A minibinder against an antirepressor domain from Sphingobacterium

The target, an antirepressor protein C-terminal domain-containing protein from an unclassified Sphingobacterium (possibly just one domain of it): MLKEGLTLDFRLAQMLQGAAELGGIVALTEVGQLRPYLSKAEAYRKYGRGVVDNWIAEGIITEKQDTPNCKVRLCRKQLASVAASQNLVQYIASTKNGH

The starting binder, 88 residues long: SKYEKEVKKLKKELSKEQRKELAKFVSDNFYNFLADILGDIDEEELEEALPKIEELIEDPDFSISKFIKVTTKLTKKVVREARKKKKQ

Here is the predicted structure of the unmutated complex.
Amino acid sequence: MLKEGLTLDFRLAQMLQGAAELGGIVALTEVGQLRPYLSKAEAYRKYGRGVVDNWIAEGIITEKQDTPNCKVRLCRKQLASVAASQNLVQYIASTKNGH
Amino acid sequence: SKYEKEVKKLKKELSKEQRKELAKFVSDNFYNFLADILGDIDEEELEEALPKIEELIEDPDFSISKFIKVTTKLTKKVVREARKKKKQ
């Protein structure tokens, strides 16, 4: 590398960005700026269908359905929290692959 | 916990210059994140908040839990001040 000090650990940066966004999402939801729930379609668009479906299957994302006839909704804060945790897991894995 | 161990690695593995670069990258992305959601952002209040986020990332006693809490508090303040200016 020709530029010392420009070696940014992008996995660490992604982890911190996710944590900051989680703080932002929590704040914005609590002050009423963001709706507290997403449709499945909205969650799929933001995080990816396979990712969201795996989270639901693993039981780490809770589906909410107020009545049997209502669309299933997902908690915005829960999704953001799980996404931030996945960034941390990826960071930890990247540091262990060094040895 | 696991989070606290990784916070200590952040402090040990990065030079001072690398922590500054990381802090700037994260604060810039957080600015853009809030601007995208809020649209009509209070630039003055956000300019005061971003250095506090950068200081946390540069802090040797970095804590992910504290970082999330502080970014939550700062975002609420940004929204509150924006709403006050609209009423004026």

The site centred on a largely nonpolar helical stretch of the target, from Leu12 to Val31, where small residues (Ala19, Ala20, Gly23, Gly24, Ala27) lay among larger ones such as Leu16 and Leu28. The binder's second and fourth helices ran along this stretch, while its first reached target Leu88 and Ile92. Below, residues belong to the binder unless marked as the target's.

All structures and changes in binding came from a computer model judging predicted interfaces, and none was measured. Each variant was built on the best design so far, the incumbent, and compared with it.

(1) The first variant had leucine in place of Glu13, tyrosine in place of Leu14 and glutamate in place of Phe67. It was predicted to bind far worse, and no reliable complex emerged. Phe67 had covered target Ala19 and Ala20, whereas the other two had little or no contact. Burying a charge against those methyl groups was the likeliest problem, though that swap was not tested alone.

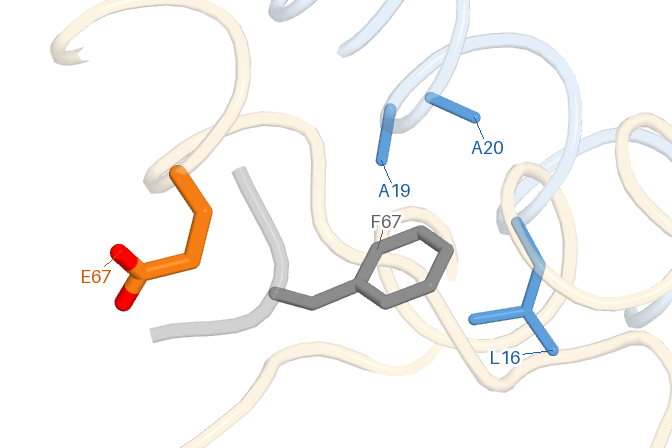
Glutamate in place of Phe67 near target Leu16, Ala19 and Ala20, laid onto the earlier design's pose, with the old side chain gray, the new one orange and target residues blue. Here and below, any dashes link polar atoms that lie close in one sampled model; only those that persist from model to model count as bonds in the text.

(2) Isoleucine in place of Glu6, isoleucine in place of Leu38 and valine in place of Thr72 were together predicted to be harmless, and the incumbent stayed. Position 6 still met target Ile92, and position 38 shifted from target Gln33 to Leu28. Val72 gave up threonine's hydrogen bond to the backbone of target Gly23 but added target Val26, perhaps an even trade.

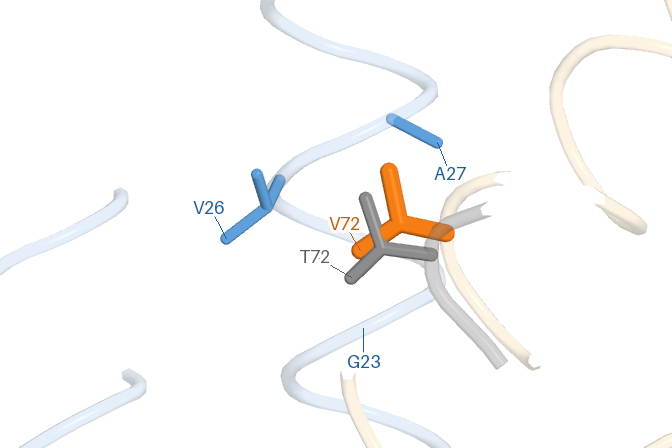
Valine in place of Thr72, with target Gly23, Val26 and Ala27.

(3) With leucine in place of Phe25, phenylalanine in place of Ile64 and alanine in place of Val79, the binder underperformed in silico. Phe64 extended from target Met15 to Ala19 and Leu88. However, Leu25 no longer reached target Leu8, Ala79 only grazed target Leu28 and Val31, and Ile68 lost target Leu22. The thinner packing may have outweighed the new ring's contribution.

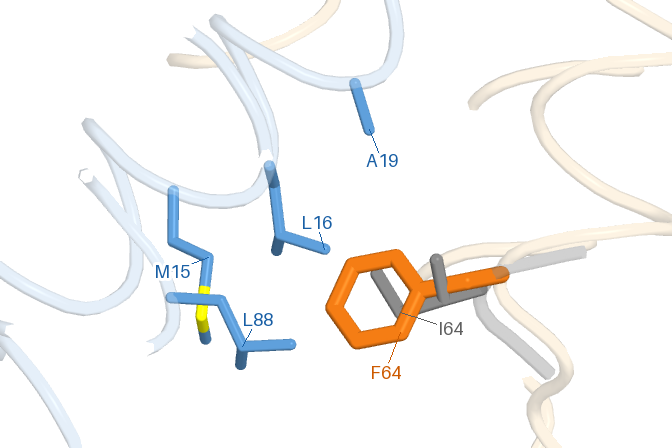
Phenylalanine in place of Ile64, with target Met15, Leu16, Ala19 and Leu88.

(4) Next came glutamate in place of Leu38, methionine in place of Phe62 and leucine in place of Ile68, a set predicted to be harmful. Leu68 kept the same partners, Glu38's backbone hydrogen-bonded to target Gln33, and Val79 gained that residue too. But Met62 let go of target Leu16, and Ile64 lost target Met15, suggesting that the loop's aromatic ring had helped seat this region.

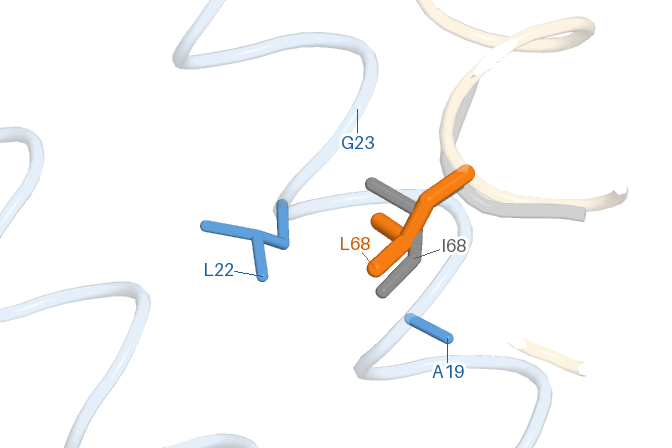
Leucine in place of Ile68, with target Ala19, Leu22 and Gly23.

(5) Serine in place of Glu6, leucine in place of Asn29 and isoleucine in place of Thr72 left predicted binding about the same, so none was kept. Positions 6 and 29 still touched target Ile92 and Gln17, respectively. Like valine, Ile72 exchanged the hydrogen bond for contact with target Val26, so that bond appeared dispensable.

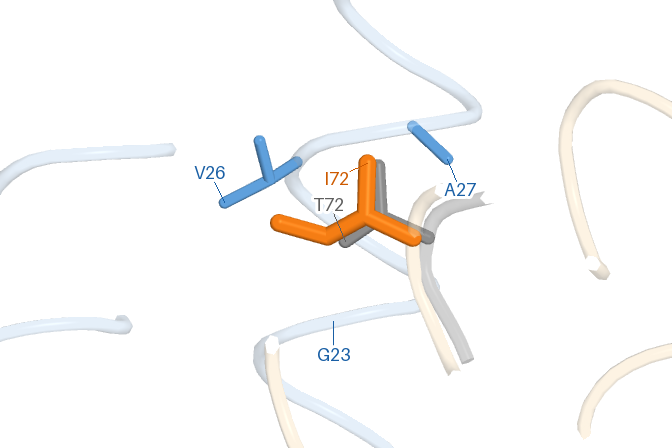
Isoleucine in place of Thr72, with target Gly23, Val26 and Ala27.

(6) A variant with tyrosine in place of both Leu22 and Val26 was predicted to bind far more weakly. Leu22 had nestled among target Leu8, Leu12, Ala13 and Leu16, with Val26 also against target Leu16. The model could not place the variant with confidence, plausibly because this snug patch had no room for two large rings with polar tips.

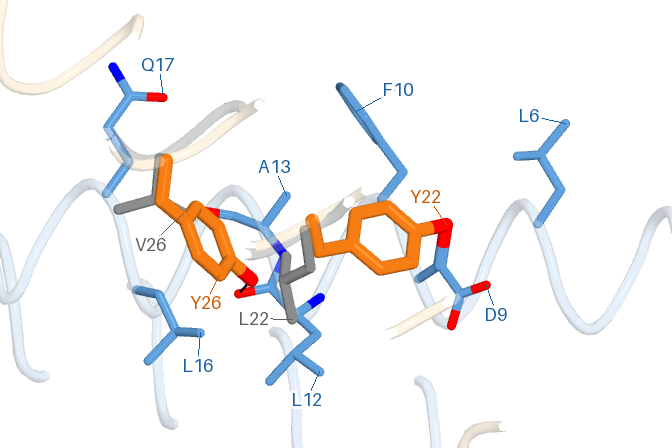
Tyrosines in place of Leu22 and Val26, with target residues including Leu12, Ala13 and Leu16.

(7) Tyrosine in place of Phe33, paired with isoleucine in place of Leu38, was predicted to bind worse. Tyr33 held on to target Glu21 and Ile25 but lost Gly24, and Ile38 again moved from target Gln33 to Leu28. Since Ile38 had been tolerated in variant 2, suspicion fell on the added hydroxyl, which may have kept the ring from lying flat over the glycine.

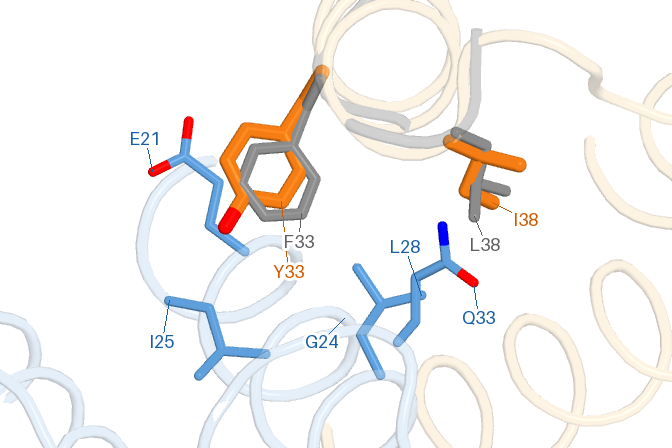
Tyrosine in place of Phe33 and isoleucine in place of Leu38, with target Glu21, Gly24, Ile25, Leu28 and Gln33.

(8) Given glutamate in place of Phe33 and leucine in place of Ile64, the binder underperformed badly in silico and had no dependable docked position. The swap beside target Met15 was conservative. The other removed the ring covering target Gly24 and Ile25 and brought a negative charge near target Glu21, making it the more probable cause.

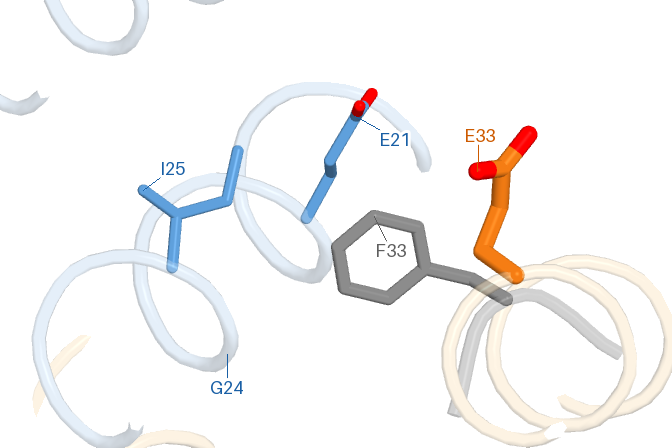
Glutamate in place of Phe33, with target Glu21, Gly24 and Ile25.

(9) Valine in place of Phe67 and valine in place of Ile68 made no clear difference in silico and were not retained. Val67 still covered target Ala19 and Ala20, Val68 still met target Ala19 and Leu22, and Thr71 gained a hydrogen bond to the backbone of target Ala20. Read alongside variant 1, this suggested that nonpolar character mattered more than size at position 67.

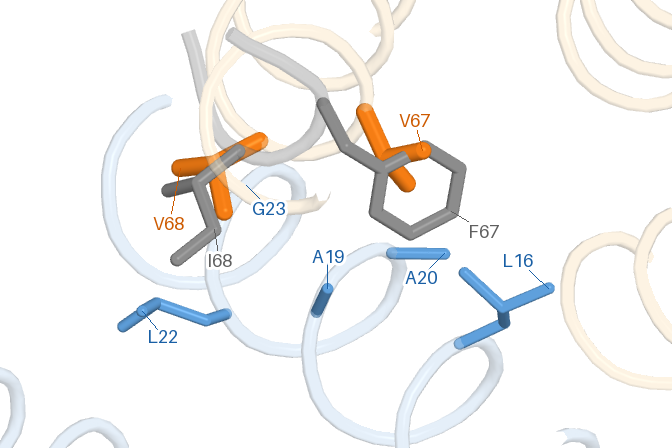
Valines in place of Phe67 and Ile68, with target residues including Ala19, Ala20 and Leu22.

(10) Glutamine in place of Thr75 and phenylalanine in place of Val79 were jointly predicted to be very harmful, leaving no trustworthy complex. Thr75 had fitted against target Gly24, Ala27 and Leu28, and Val79 against target Val31. Helices can approach closely over glycine and alanine, so either larger side chain could have wedged them apart.

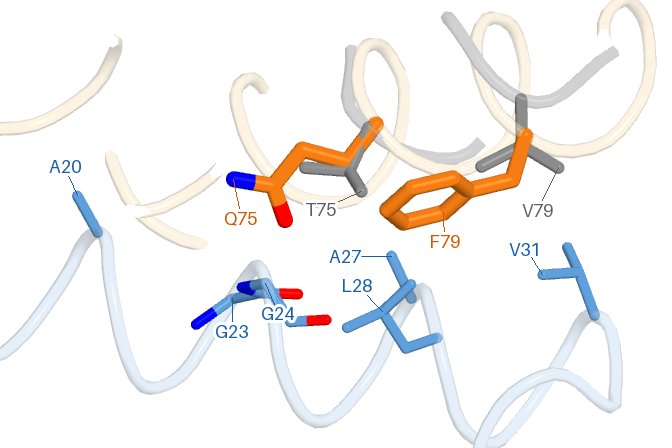
Glutamine in place of Thr75 and phenylalanine in place of Val79, with target residues including Gly24, Ala27, Leu28 and Val31.

(11) With methionine in place of Lys11, glutamate in place of Asp36 and valine in place of Thr72, the binder was predicted to bind more tightly and became the incumbent. Lys11 had made no lasting contact, but Met11 reached target Leu12 and Leu16. Leu14 also settled against target Leu12, while Ile64 lost target Met15. Val72 added target Val26 as before, and position 36 stayed off the interface. Because Val72 had appeared in a neutral variant, methionine's cover of the leucines seemed the best explanation, though it was not isolated.

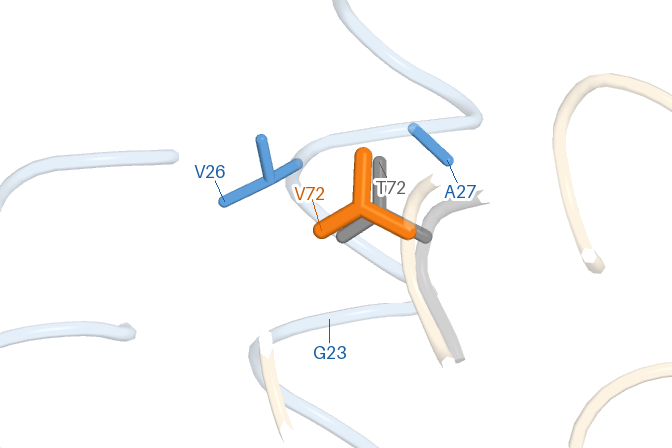
Valine in place of Thr72, beside target Gly23, Val26 and Ala27.

(12) Tryptophan in place of Leu22, asparagine in place of Val26 and methionine in place of Phe30 gave a variant predicted to bind much worse, with no credible arrangement on the target. The swaps put a bulky ring into the target's leucine patch, set a polar amide beside target Leu16 and removed the ring over target Ala20 and Gly24. As in variant 6, disturbing positions 22 and 26 may have been enough.

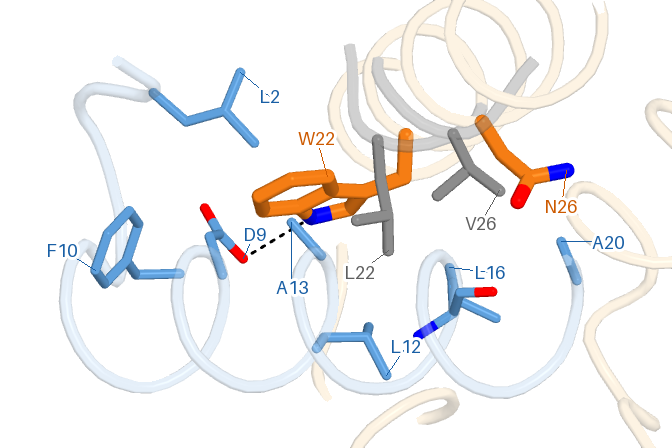
Tryptophan in place of Leu22 and asparagine in place of Val26, with target residues including Leu12, Ala13, Leu16 and Ala20.

(13) This variant carried leucine in place of Phe25, leucine in place of Phe62 and tyrosine in place of Phe67, and it was predicted to bind more weakly. Tyr67 added packing and a hydrogen bond to the backbone at target Leu16. Yet Leu25 lost target Leu8 and only brushed target Ala13, while Leu62 scarcely reached target Leu16. Met11 also lost target Leu16, and Phe30 lost target Gly24. The new bond apparently could not repay the looser fit.

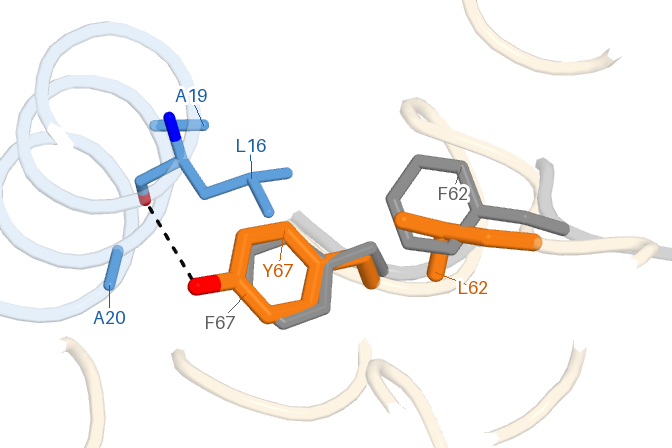
Tyrosine in place of Phe67 and leucine in place of Phe62, with target Leu16, Ala19 and Ala20.

(14) Isoleucine in place of Leu38, methionine in place of Ile68 and phenylalanine in place of Arg80 together underperformed in silico. Leu38 by then touched both target Leu28 and Gln33, and Ile38 kept only the former. Met68 retained target Ala19 and Leu22, and position 80 made no stable contact either way. These small shifts did not clearly explain the result.

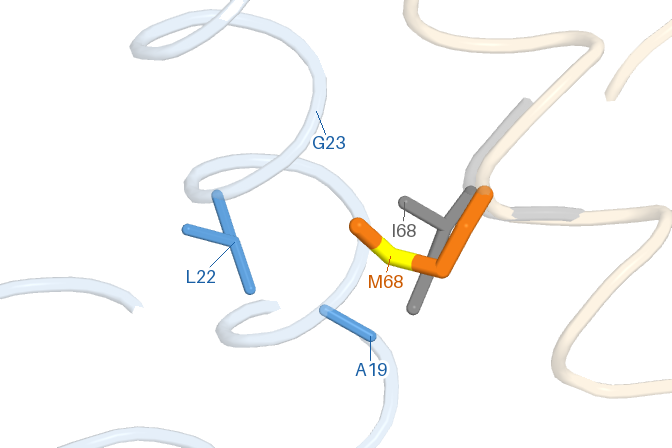
Methionine in place of Ile68, with target Ala19, Leu22 and Gly23.

(15) With lysine in place of Leu10 and asparagine in place of Ile37, the variant outperformed in silico and took over as incumbent. Leu10 had come to rest on target Tyr91 and Thr95, and Lys10 kept only the tyrosine. Asn37 kept target Leu28 but lost Leu34, and Leu14 left target Leu12. Meanwhile, Phe33 gained target Leu28, and Ile64 gained target Met15 and Ala19. Both swapped residues touched less, so the benefit may have come indirectly, from neighbours settling closer.

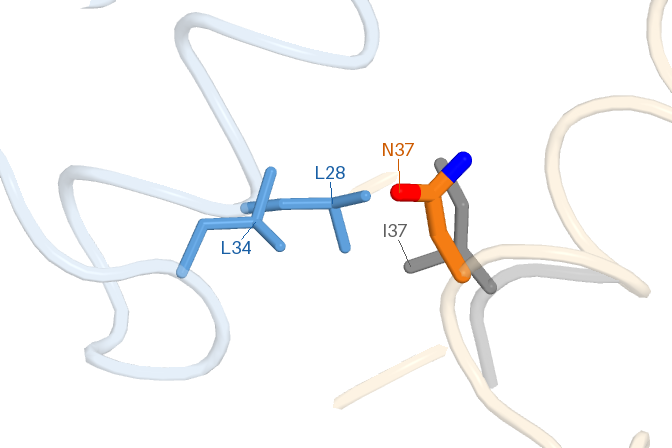
Asparagine in place of Ile37, with target Leu28 and Leu34.

(16) Tyrosine in place of Glu17 and glutamine in place of Phe30 were predicted to be harmless but brought no gain, so the incumbent remained. Position 17 lost a marginal touch on target Leu6. Gln30 gave up target Gly24 but stayed against target Ala20 and hydrogen-bonded to its backbone, which perhaps compensated for the missing ring.

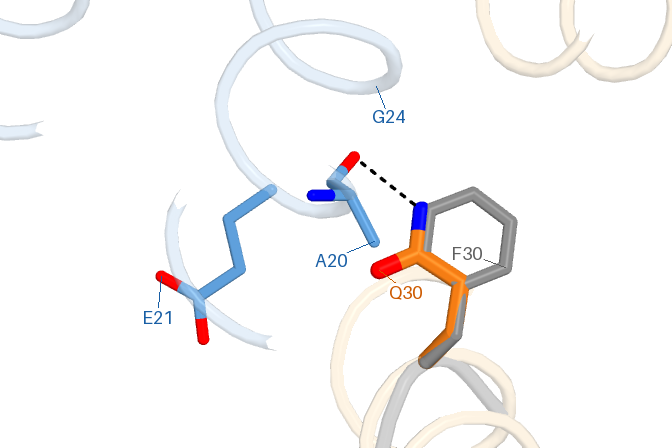
Glutamine in place of Phe30, with target Ala20, Glu21 and Gly24.

(17) Isoleucine in place of Glu6, isoleucine in place of Lys10 and glutamine in place of Glu47 were predicted to bind about as well as the incumbent and were not adopted. Ile6 still met target Ile92, Ile10 still met target Tyr91, and position 47 lay off the interface. Lysine's charge therefore seemed unnecessary at position 10.

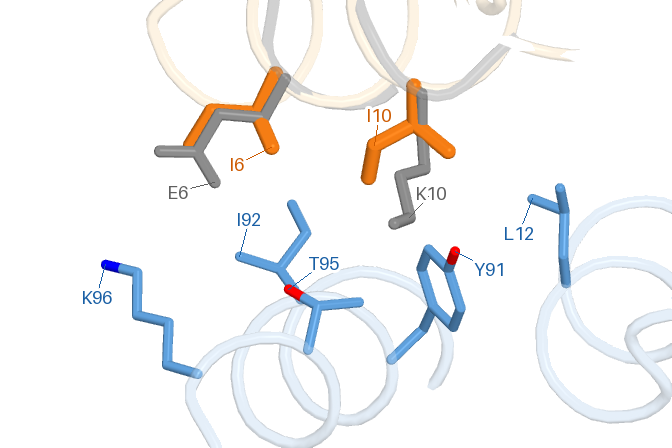
Isoleucines in place of Lys10 and Glu6, with target residues including Tyr91, Ile92 and Thr95.

The best design overall was variant 15, carrying Lys10, Met11, Glu36, Asn37 and Val72. Its interface was modelled with confidence, and it was predicted to bind far better than the start.

Its sequence: SKYEKEVKKKMKELSKEQRKELAKFVSDNFYNFLAENLGDIDEEELEEALPKIEELIEDPDFSISKFIKVTVKLTKKVVREARKKKKQ

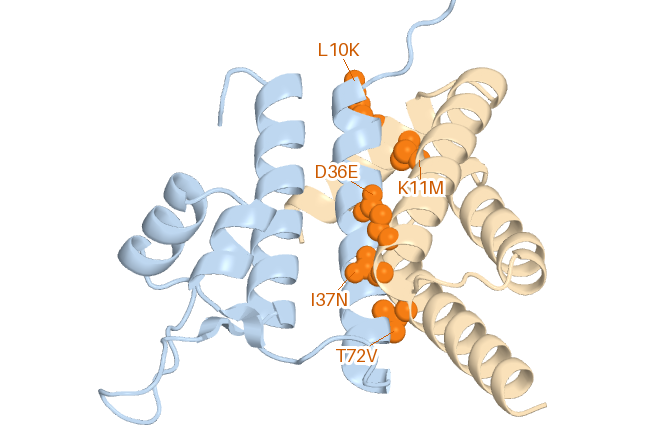
The final complex, with the target pale blue, the binder pale orange and side chains that differ from the start as orange spheres.

With the caution that swaps were always tested in groups, the predictions favored close nonpolar cover of the target's helix. Around target Leu8, Leu12 and Leu16, that meant aliphatic side chains at Met11, Leu22 and Val26, flanked by the rings of Phe25 and Phe62. Over target Gly24 and Ile25 they favored Phe33. Along the fourth helix they favored nonpolar residues at 64, 67 and 68, with valine sufficient at the last two, and compact ones at 72, 75 and 79. The salt bridge from Lys76 to target Glu30 and the hydrogen bond from Arg83 to the backbone of target Val31 were present at both start and finish but were never tested.

Positions 6, 10 and 29 accepted either polar or nonpolar side chains, as did 30 when glutamine supplied a backbone hydrogen bond, and the edge position 37 suited asparagine. The predictions argued against glutamate at 33 or 67, tyrosine at 33, extra bulk at 22, 26, 75 or 79, and giving up the rings at 25 and 62.